Mutating a nanobody against an Acinetobacter baumannii TonB domain protein

The starting design was a 122-residue nanobody lying across a helix, a strand and a loop of a TonB domain protein from Acinetobacter baumannii. All structures and binding effects described here were computed, not measured.

Target sequence: MQQSLVEAEKYKQQYQKKIFKIWNVPPSSVGMSASVKVFLSDTGEIEQIIFLDKEDQKFKSSIEKAIWRASPFVLPSNPEVRKQVRKFNIKFTAK

Starting nanobody: QVQLVESGGGSVQAGGSLRLSCAASGSISSINPMGWYRQAPGKQRELVAAIFRDGFTIYADFVKGRFTISRDNAKNTVYLQMNSLKPEDTAVYYCKARLLVNGDLSKQSSYWGQGTQVTVSS

This is the structural model for those sequences.
Amino acid sequence: MQQSLVEAEKYKQQYQKKIFKIWNVPPSSVGMSASVKVFLSDTGEIEQIIFLDKEDQKFKSSIEKAIWRASPFVLPSNPEVRKQVRKFNIKFTAK
Amino acid sequence: QVQLVESGGGSVQAGGSLRLSCAASGSISSINPMGWYRQAPGKQRELVAAIFRDGFTIYADFVKGRFTISRDNAKNTVYLQMNSLKPEDTAVYYCKARLLVNGDLSKQSSYWGQGTQVTVSS
């Protein structure tokens, strides 16, 4: 169990890096942050994006589009690790 | 509450073109995004293209510029122009629309069309 959690975290870090690389941060959003839960299909495509904070719609739209453009995400072959990475959280902070 | 009506599928030879349409009806002011998925025999359903109300588009890598998604917000209709079709494009194509209650991303549901067959022969 702990080995699968460590492996899953490595995948989630790769997903975050991919998303942040292509995120176009709106200039009006400096100082904003949002926590987001992402749900993936069995092929690594977007099923659902849930915003956990109430933030500006332009800021949230930029985040949603970044996640969509980064999709699909590569899923691990190990079923236990696969199950864990299909749901992941990201905190976005506009600097 | 939301119904999706697909049209435009059929059979063509490789190199040909088809245009798919999906009209949404019902309480649809909160539909965003709309898109197309496909499922070939023995394969999982996969995204082809999606379009947001503001015109932002996403295409799967396999599209490689051959397909164009567009949206008529007044008609609540999404189109997929499919050019340079290949036998590998043979699949059932499904329209999908995401409904948001009052724009609330925590209250969302998806609706699927019945699917339309696209067959590309060599």

Numbering runs sequentially along each chain, with no antibody scheme, and mutations are always in the nanobody. CDR2 covered the target's helix: F52, F56 and I58 lay against the patch formed by target E64, K65, W68 and R69, and D54 made a salt bridge with target K65. From CDR3, R98 paired with target E64, while L105 and Q108 reached the strand at target F51 and I49. Framework Q44 and L47 met the target's loop at D42, T43 and E45, with L47 also touching target W68.

Let's talk about R98->L, which replaced the CDR3 arginine paired with target E64. It was predicted to hurt binding badly, and no reliable bound pose emerged. Leucine cannot form a salt bridge, and it apparently offered too little in exchange. The starting design stayed.

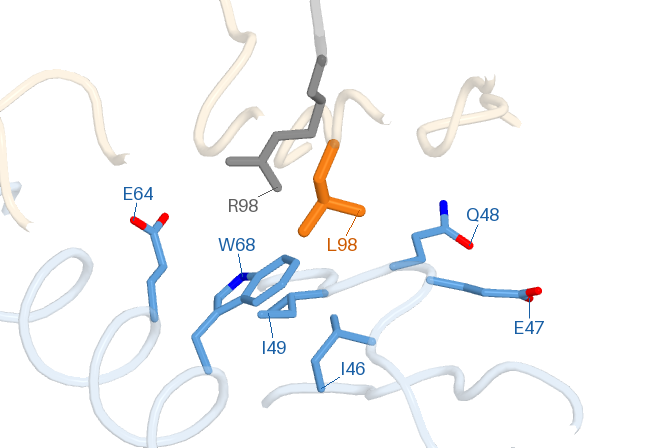
R98->L near target E64 and W68, with the old side chain gray, the new one orange and target residues blue. Only one of the repeated predictions is pictured each time, with dashes for its possible hydrogen bonds; only those that persist from model to model count as bonds in the text.

Q108->P changed the CDR3 glutamine that hydrogen bonded to the backbone of target I49. In our computational screen, it was predicted to weaken binding greatly, leaving the placement uncertain, and it was dropped. Proline has no side-chain donor and restricts the backbone, and either could have disturbed the contact with the strand.

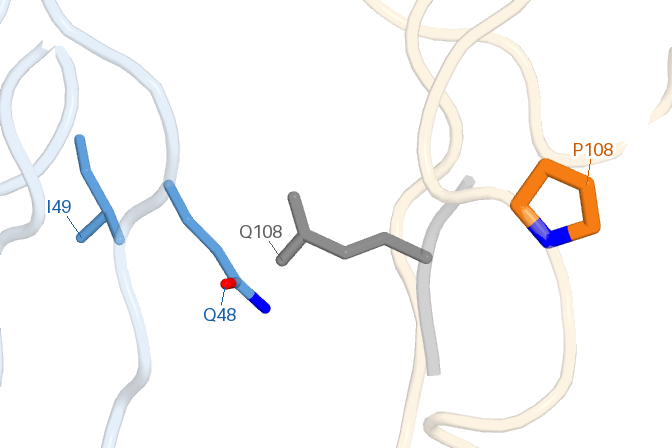
Q108->P laid onto the earlier design's pose, beside target Q48 and I49.

F52->I + I58->W + L105->V changed the CDR2 residues resting on target E64, W68 and R69, along with the CDR3 leucine on target F51. Following these mutations, predicted binding was sharply reduced, with no trustworthy pose, and none was kept. Lost hydrophobic contact or crowding by tryptophan could explain it, but the effects cannot be separated.

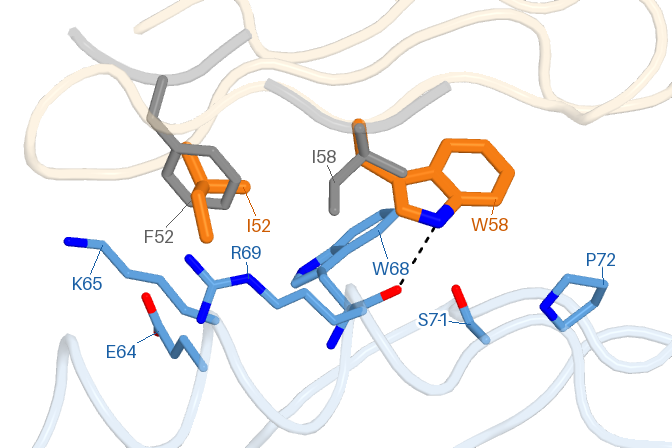
I58->W and F52->I near target E64, K65, W68 and R69.

I58->V trimmed a methyl group from the CDR2 residue touching target W68 and R69. So here's the deal with this mutant: it was predicted to bind better. Valine kept the W68 contact and let go of R69, while the backbone of neighboring T57 gained a hydrogen bond to that arginine. The smaller side chain may have let CDR2 settle more comfortably against the helix. This became the best design so far.

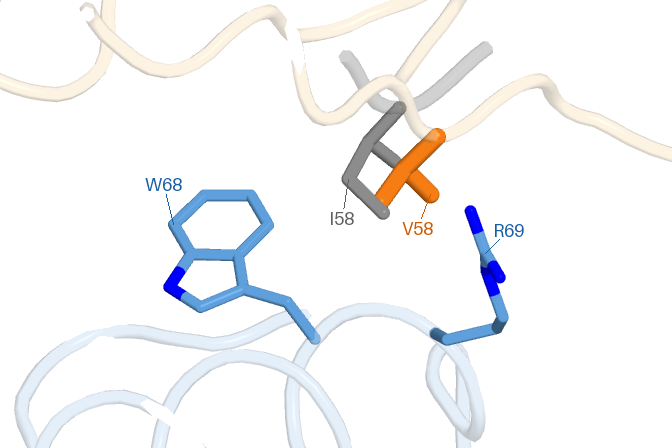
I58->V beside target W68 and R69.

L100->Y altered a CDR3 leucine that had no consistent contact with the target. Taken alone, this mutant was predicted to bind less tightly than the best design so far, and it was set aside. The tyrosine did hydrogen bond to target E64, so the contacts don't explain the loss. An added hydrogen bond does not guarantee a net gain.

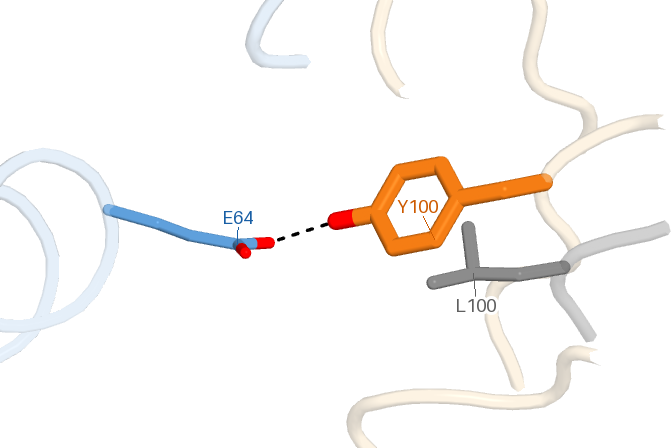
L100->Y with target E64.

F56->G + V58->M + Q108->Y replaced the ring against target K65 and R69, the valine on target W68 and the glutamine bonded to target I49. Versus the best design so far, this mutant was expected to bind far worse. It had no dependable pose and was discarded. Glycine removes a whole contact surface, though either larger substitution might also have been responsible.

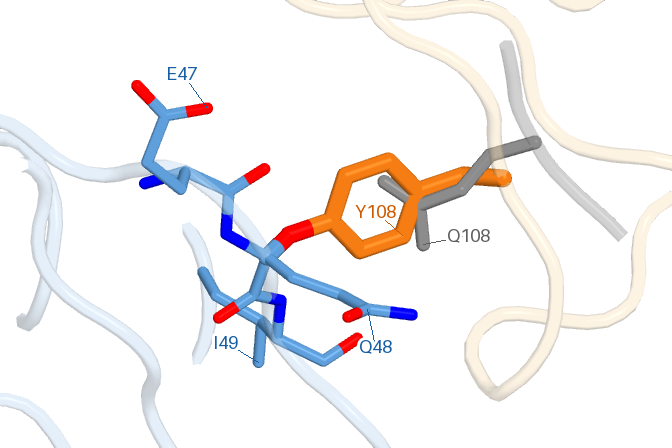
Q108->Y near target E47, Q48 and I49.

Let's talk about F56->Y, which added a hydroxyl to the CDR2 ring lying against target K65 and R69. It hurt predicted binding considerably and was not kept. Tyrosine still touched both residues, but the nanobody shifted and T57 lost its hydrogen bond to target R69. Perhaps this arrangement could not accommodate the hydroxyl without moving.

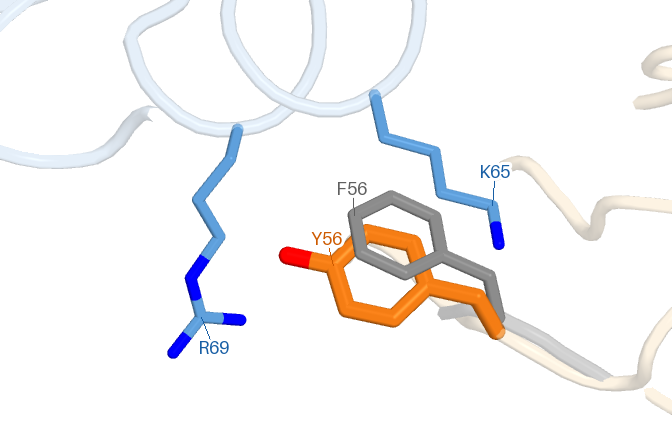
F56->Y against target K65 and R69.

A50->I enlarged a small CDR2 residue touching target W68. In our computational screen, it was predicted to leave binding about the same. Isoleucine kept that contact, while the bond from T57 to target R69 disappeared. Any benefit from extra hydrophobic surface may have been offset by that loss. The design carrying only I58->V stayed.

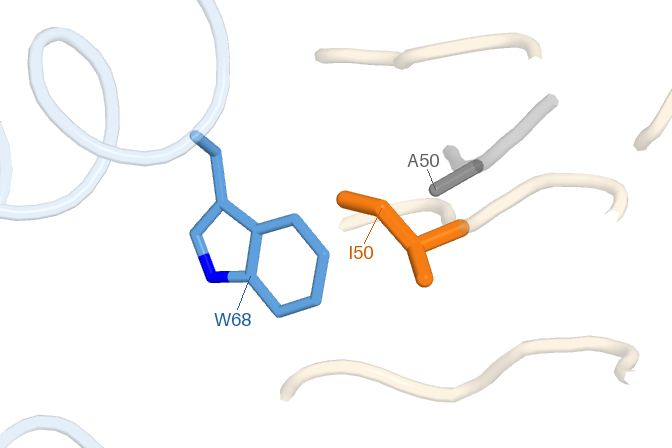
A50->I beside target W68.

D54->N + K96->G + L105->I changed the aspartate paired with target K65, a CDR3 lysine grazing target I46 and the leucine on target F51. Following these mutations, modelled binding fell steeply and no convincing complex formed, so they were dropped. Neutralizing the salt bridge is a plausible cause, as is loosening CDR3 with glycine, but neither was tested separately.

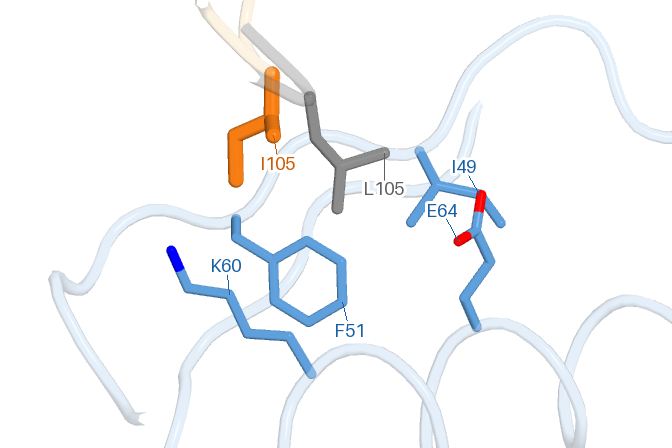
L105->I laid onto the earlier design's pose, near target I49, F51, K60 and E64.

P33->S + F56->Y + L105->P changed the CDR1 proline on target W68, the ring on target K65 and R69, and the leucine on target F51. So here's the deal with this mutant: it was predicted to bind much worse, with no settled pose, and was rejected. F56->Y had already been costly in this background, so the result says little about the other mutations.

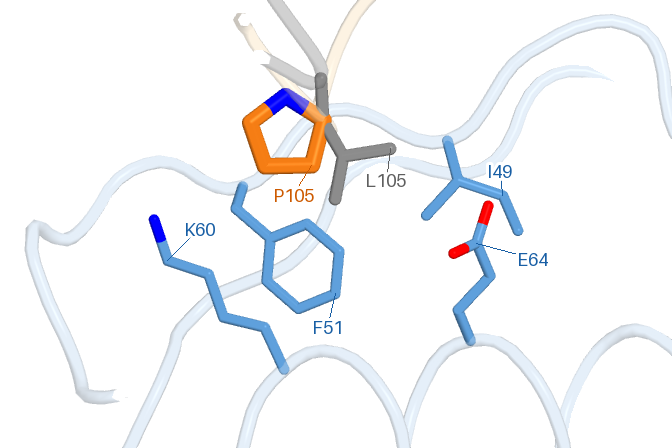
L105->P laid onto the earlier design's pose, near target I49, F51, K60 and E64.

F52->W + L105->I + Q108->R altered the ring on target E64 and W68, plus the CDR3 contacts with target F51 and I49. Taken together, they were predicted to make binding far weaker, and they were not kept. No pose could be assigned with confidence. Disturbing the helix and strand contacts at once may have been too much.

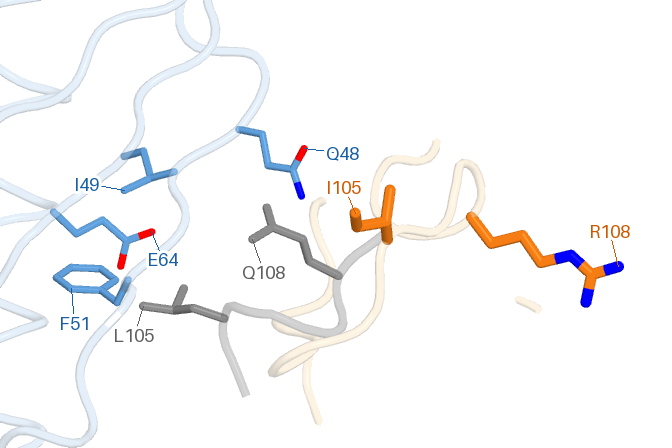
L105->I and Q108->R laid onto the earlier design's pose, near target Q48, I49, F51 and E64.

R98->F put an aromatic ring in place of the arginine paired with target E64. Versus the best design so far, it was predicted to bind better. The phenylalanine rested against target W68 and the pose shifted. In CDR3, N102 gained a hydrogen bond to target K60, and G103 made a backbone-to-backbone bond with target F51. Meanwhile T57, L105 and Q108 lost their respective contacts with target R69, F51 and I49. Since leucine had fared so poorly here, giving up the salt bridge probably paid only with a broad ring to meet the tryptophan. The new best design so far carried I58->V + R98->F.

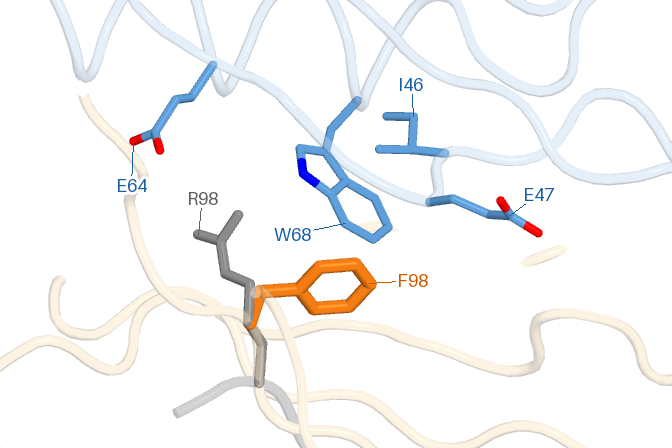
R98->F near target I46, E47, E64 and W68.

Let's talk about A50->L, another substitution of the alanine touching target W68. It was predicted to damage binding severely, gave no credible pose and was dropped. Isoleucine had been tolerated before R98->F, so either leucine's different branching or tighter space around the tryptophan may have mattered.

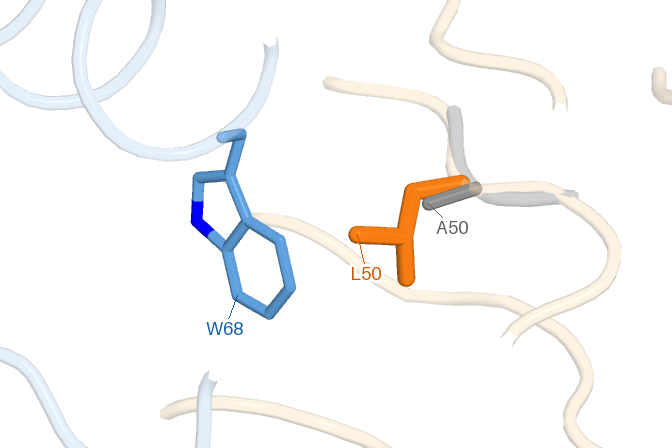
A50->L beside target W68.

F52->M swapped the CDR2 ring spanning target E64, K65 and W68 for a flexible chain. In our computational screen, it was predicted to weaken binding, so phenylalanine stayed. Methionine reached the same residues, which suggests that a rigid, flat surface fits this part of the helix better.

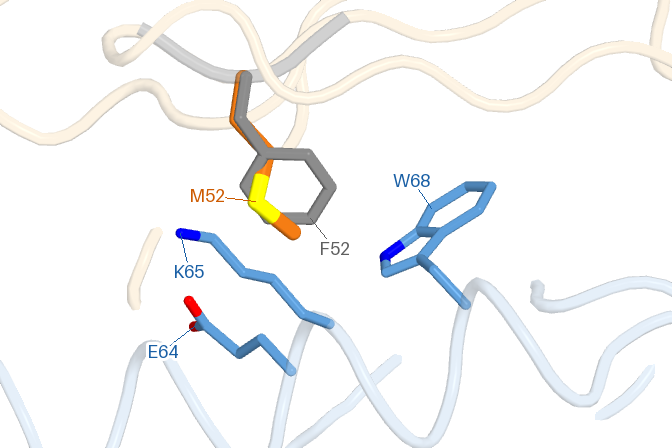
F52->M against target E64, K65 and W68.

N32->L changed a CDR1 asparagine that only brushed target E64. Following this mutation, predicted binding was greatly reduced, and it was discarded. Leucine also just brushed E64, but the pose moved: N102 and G103 lost their bonds to target K60 and F51, while Q108 gained one to target E64. A polar side chain probably suits the space beside this carboxylate better.

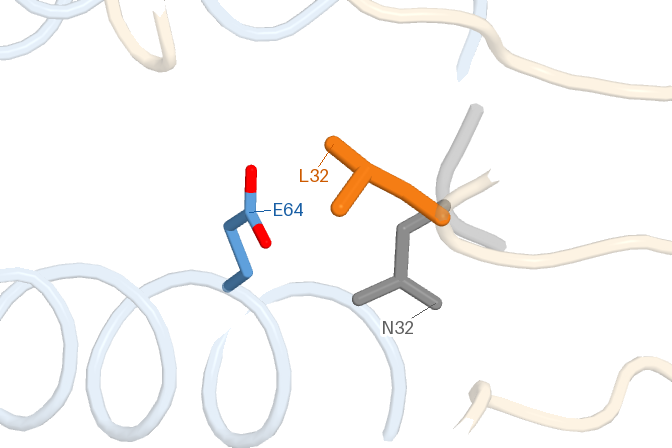
N32->L beside target E64.

P33->R introduced a long, charged side chain where proline touched target W68. So here's the deal with this mutant: its computed binding was far worse, its placement was unreliable, and it was not kept. Despite nearby target E64, arginine was probably too large or too polar for the hydrophobic cluster around the tryptophan.

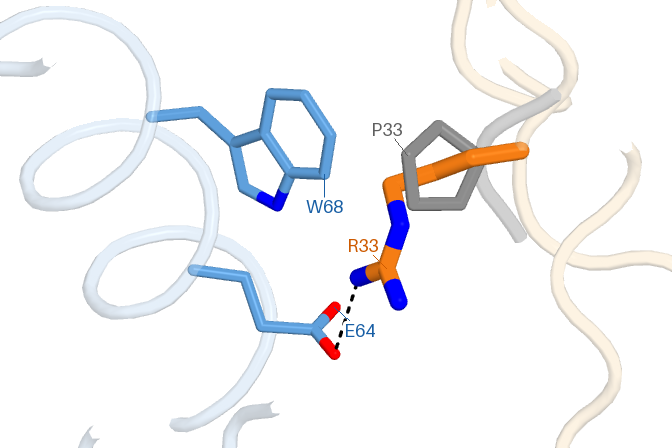
P33->R near target E64 and W68.

F98->L removed the CDR3 ring resting on target W68. On its own, it was predicted to loosen binding greatly, so F98 stayed. Leucine still touched the tryptophan, and K96 gained a hydrogen bond to the backbone of target I46. As with R98->L, hydrophobic character alone seemed insufficient, pointing to the ring's size and shape.

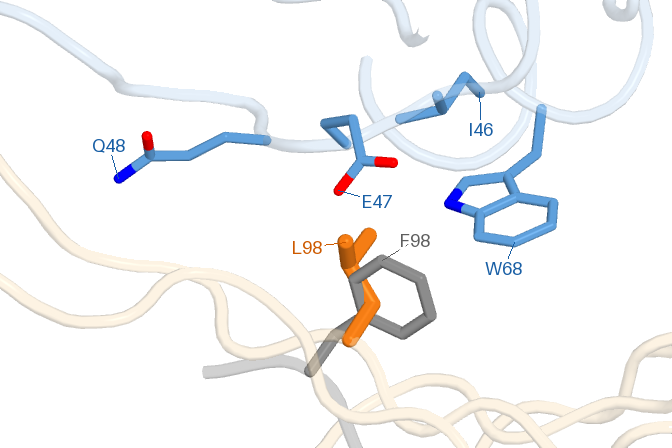
F98->L near target I46, E47, Q48 and W68.

P33->I + F56->Y + L100->Y changed the proline on target W68, the ring on target K65 and R69, and a leucine now lightly touching target Q57, K60 and E64. Versus the best design so far, this mutant was predicted to bind better, and all its mutations were kept. I33 stayed on target W68, and Y56 touched only target K65. Y100 spanned strand and helix, lying against target F51 and K60 and hydrogen bonding to target E64 and the backbone of target I49. N32 gained a bond to target E64, and L105 returned to target F51 with side-chain contact and a backbone bond, while the N102 and G103 bonds were lost.

Each tyrosine had lowered predicted binding when tried alone, before R98->F. The shifted pose or the accompanying mutations may have made room for them, but no single mutation can be credited.

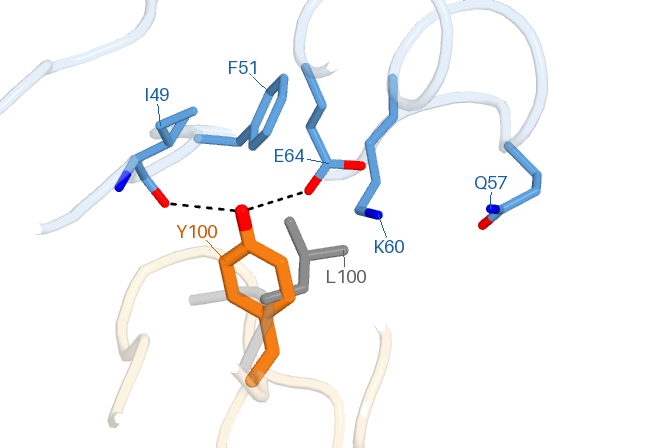
L100->Y among target I49, F51, Q57, K60 and E64.

That mutant was the best overall, carrying P33->I + F56->Y + I58->V + R98->F + L100->Y. It was predicted to bind far better than the starting design, with a confidently modelled interface.

Final nanobody: QVQLVESGGGSVQAGGSLRLSCAASGSISSINIMGWYRQAPGKQRELVAAIFRDGYTVYADFVKGRFTISRDNAKNTVYLQMNSLKPEDTAVYYCKAFLYVNGDLSKQSSYWGQGTQVTVSS

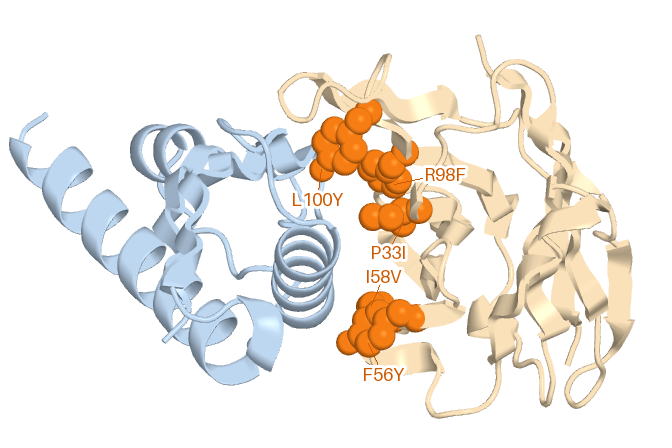
The final complex, with the target pale blue, the nanobody pale orange and side chains that differ from the start as orange spheres.

For this target, the predictions favor a closely fitted hydrophobic cluster around W68, supplied by nanobody I33, L47, A50, F52, V58 and F98. Rings were preferred at 52 and 98, valine beat isoleucine at 58, and enlarging 50 brought no gain. The helix's charged residues were met by polar partners, with N32 and Y100 bonding to target E64 and D54 pairing with target K65, against which Y56 also lay.

Along the strand, the favored design placed Y100 and L105 against target F51 and used backbone hydrogen bonds, from Y100 and Q108 to target I49, L105 to target F51 and Q108 to target Q48. Framework Q44 and L47 held the loop at target D42 and E45, though neither was varied.

The predictions argue against leucine at 32, 50 or 98, arginine at 33, methionine at 52 and proline at 108. Every mutant that replaced D54 or L105 also fared badly, but always with other mutations present. The tyrosines at 56 and 100 were favored only together, alongside I33 and F98, so they should not be assumed to help in another background.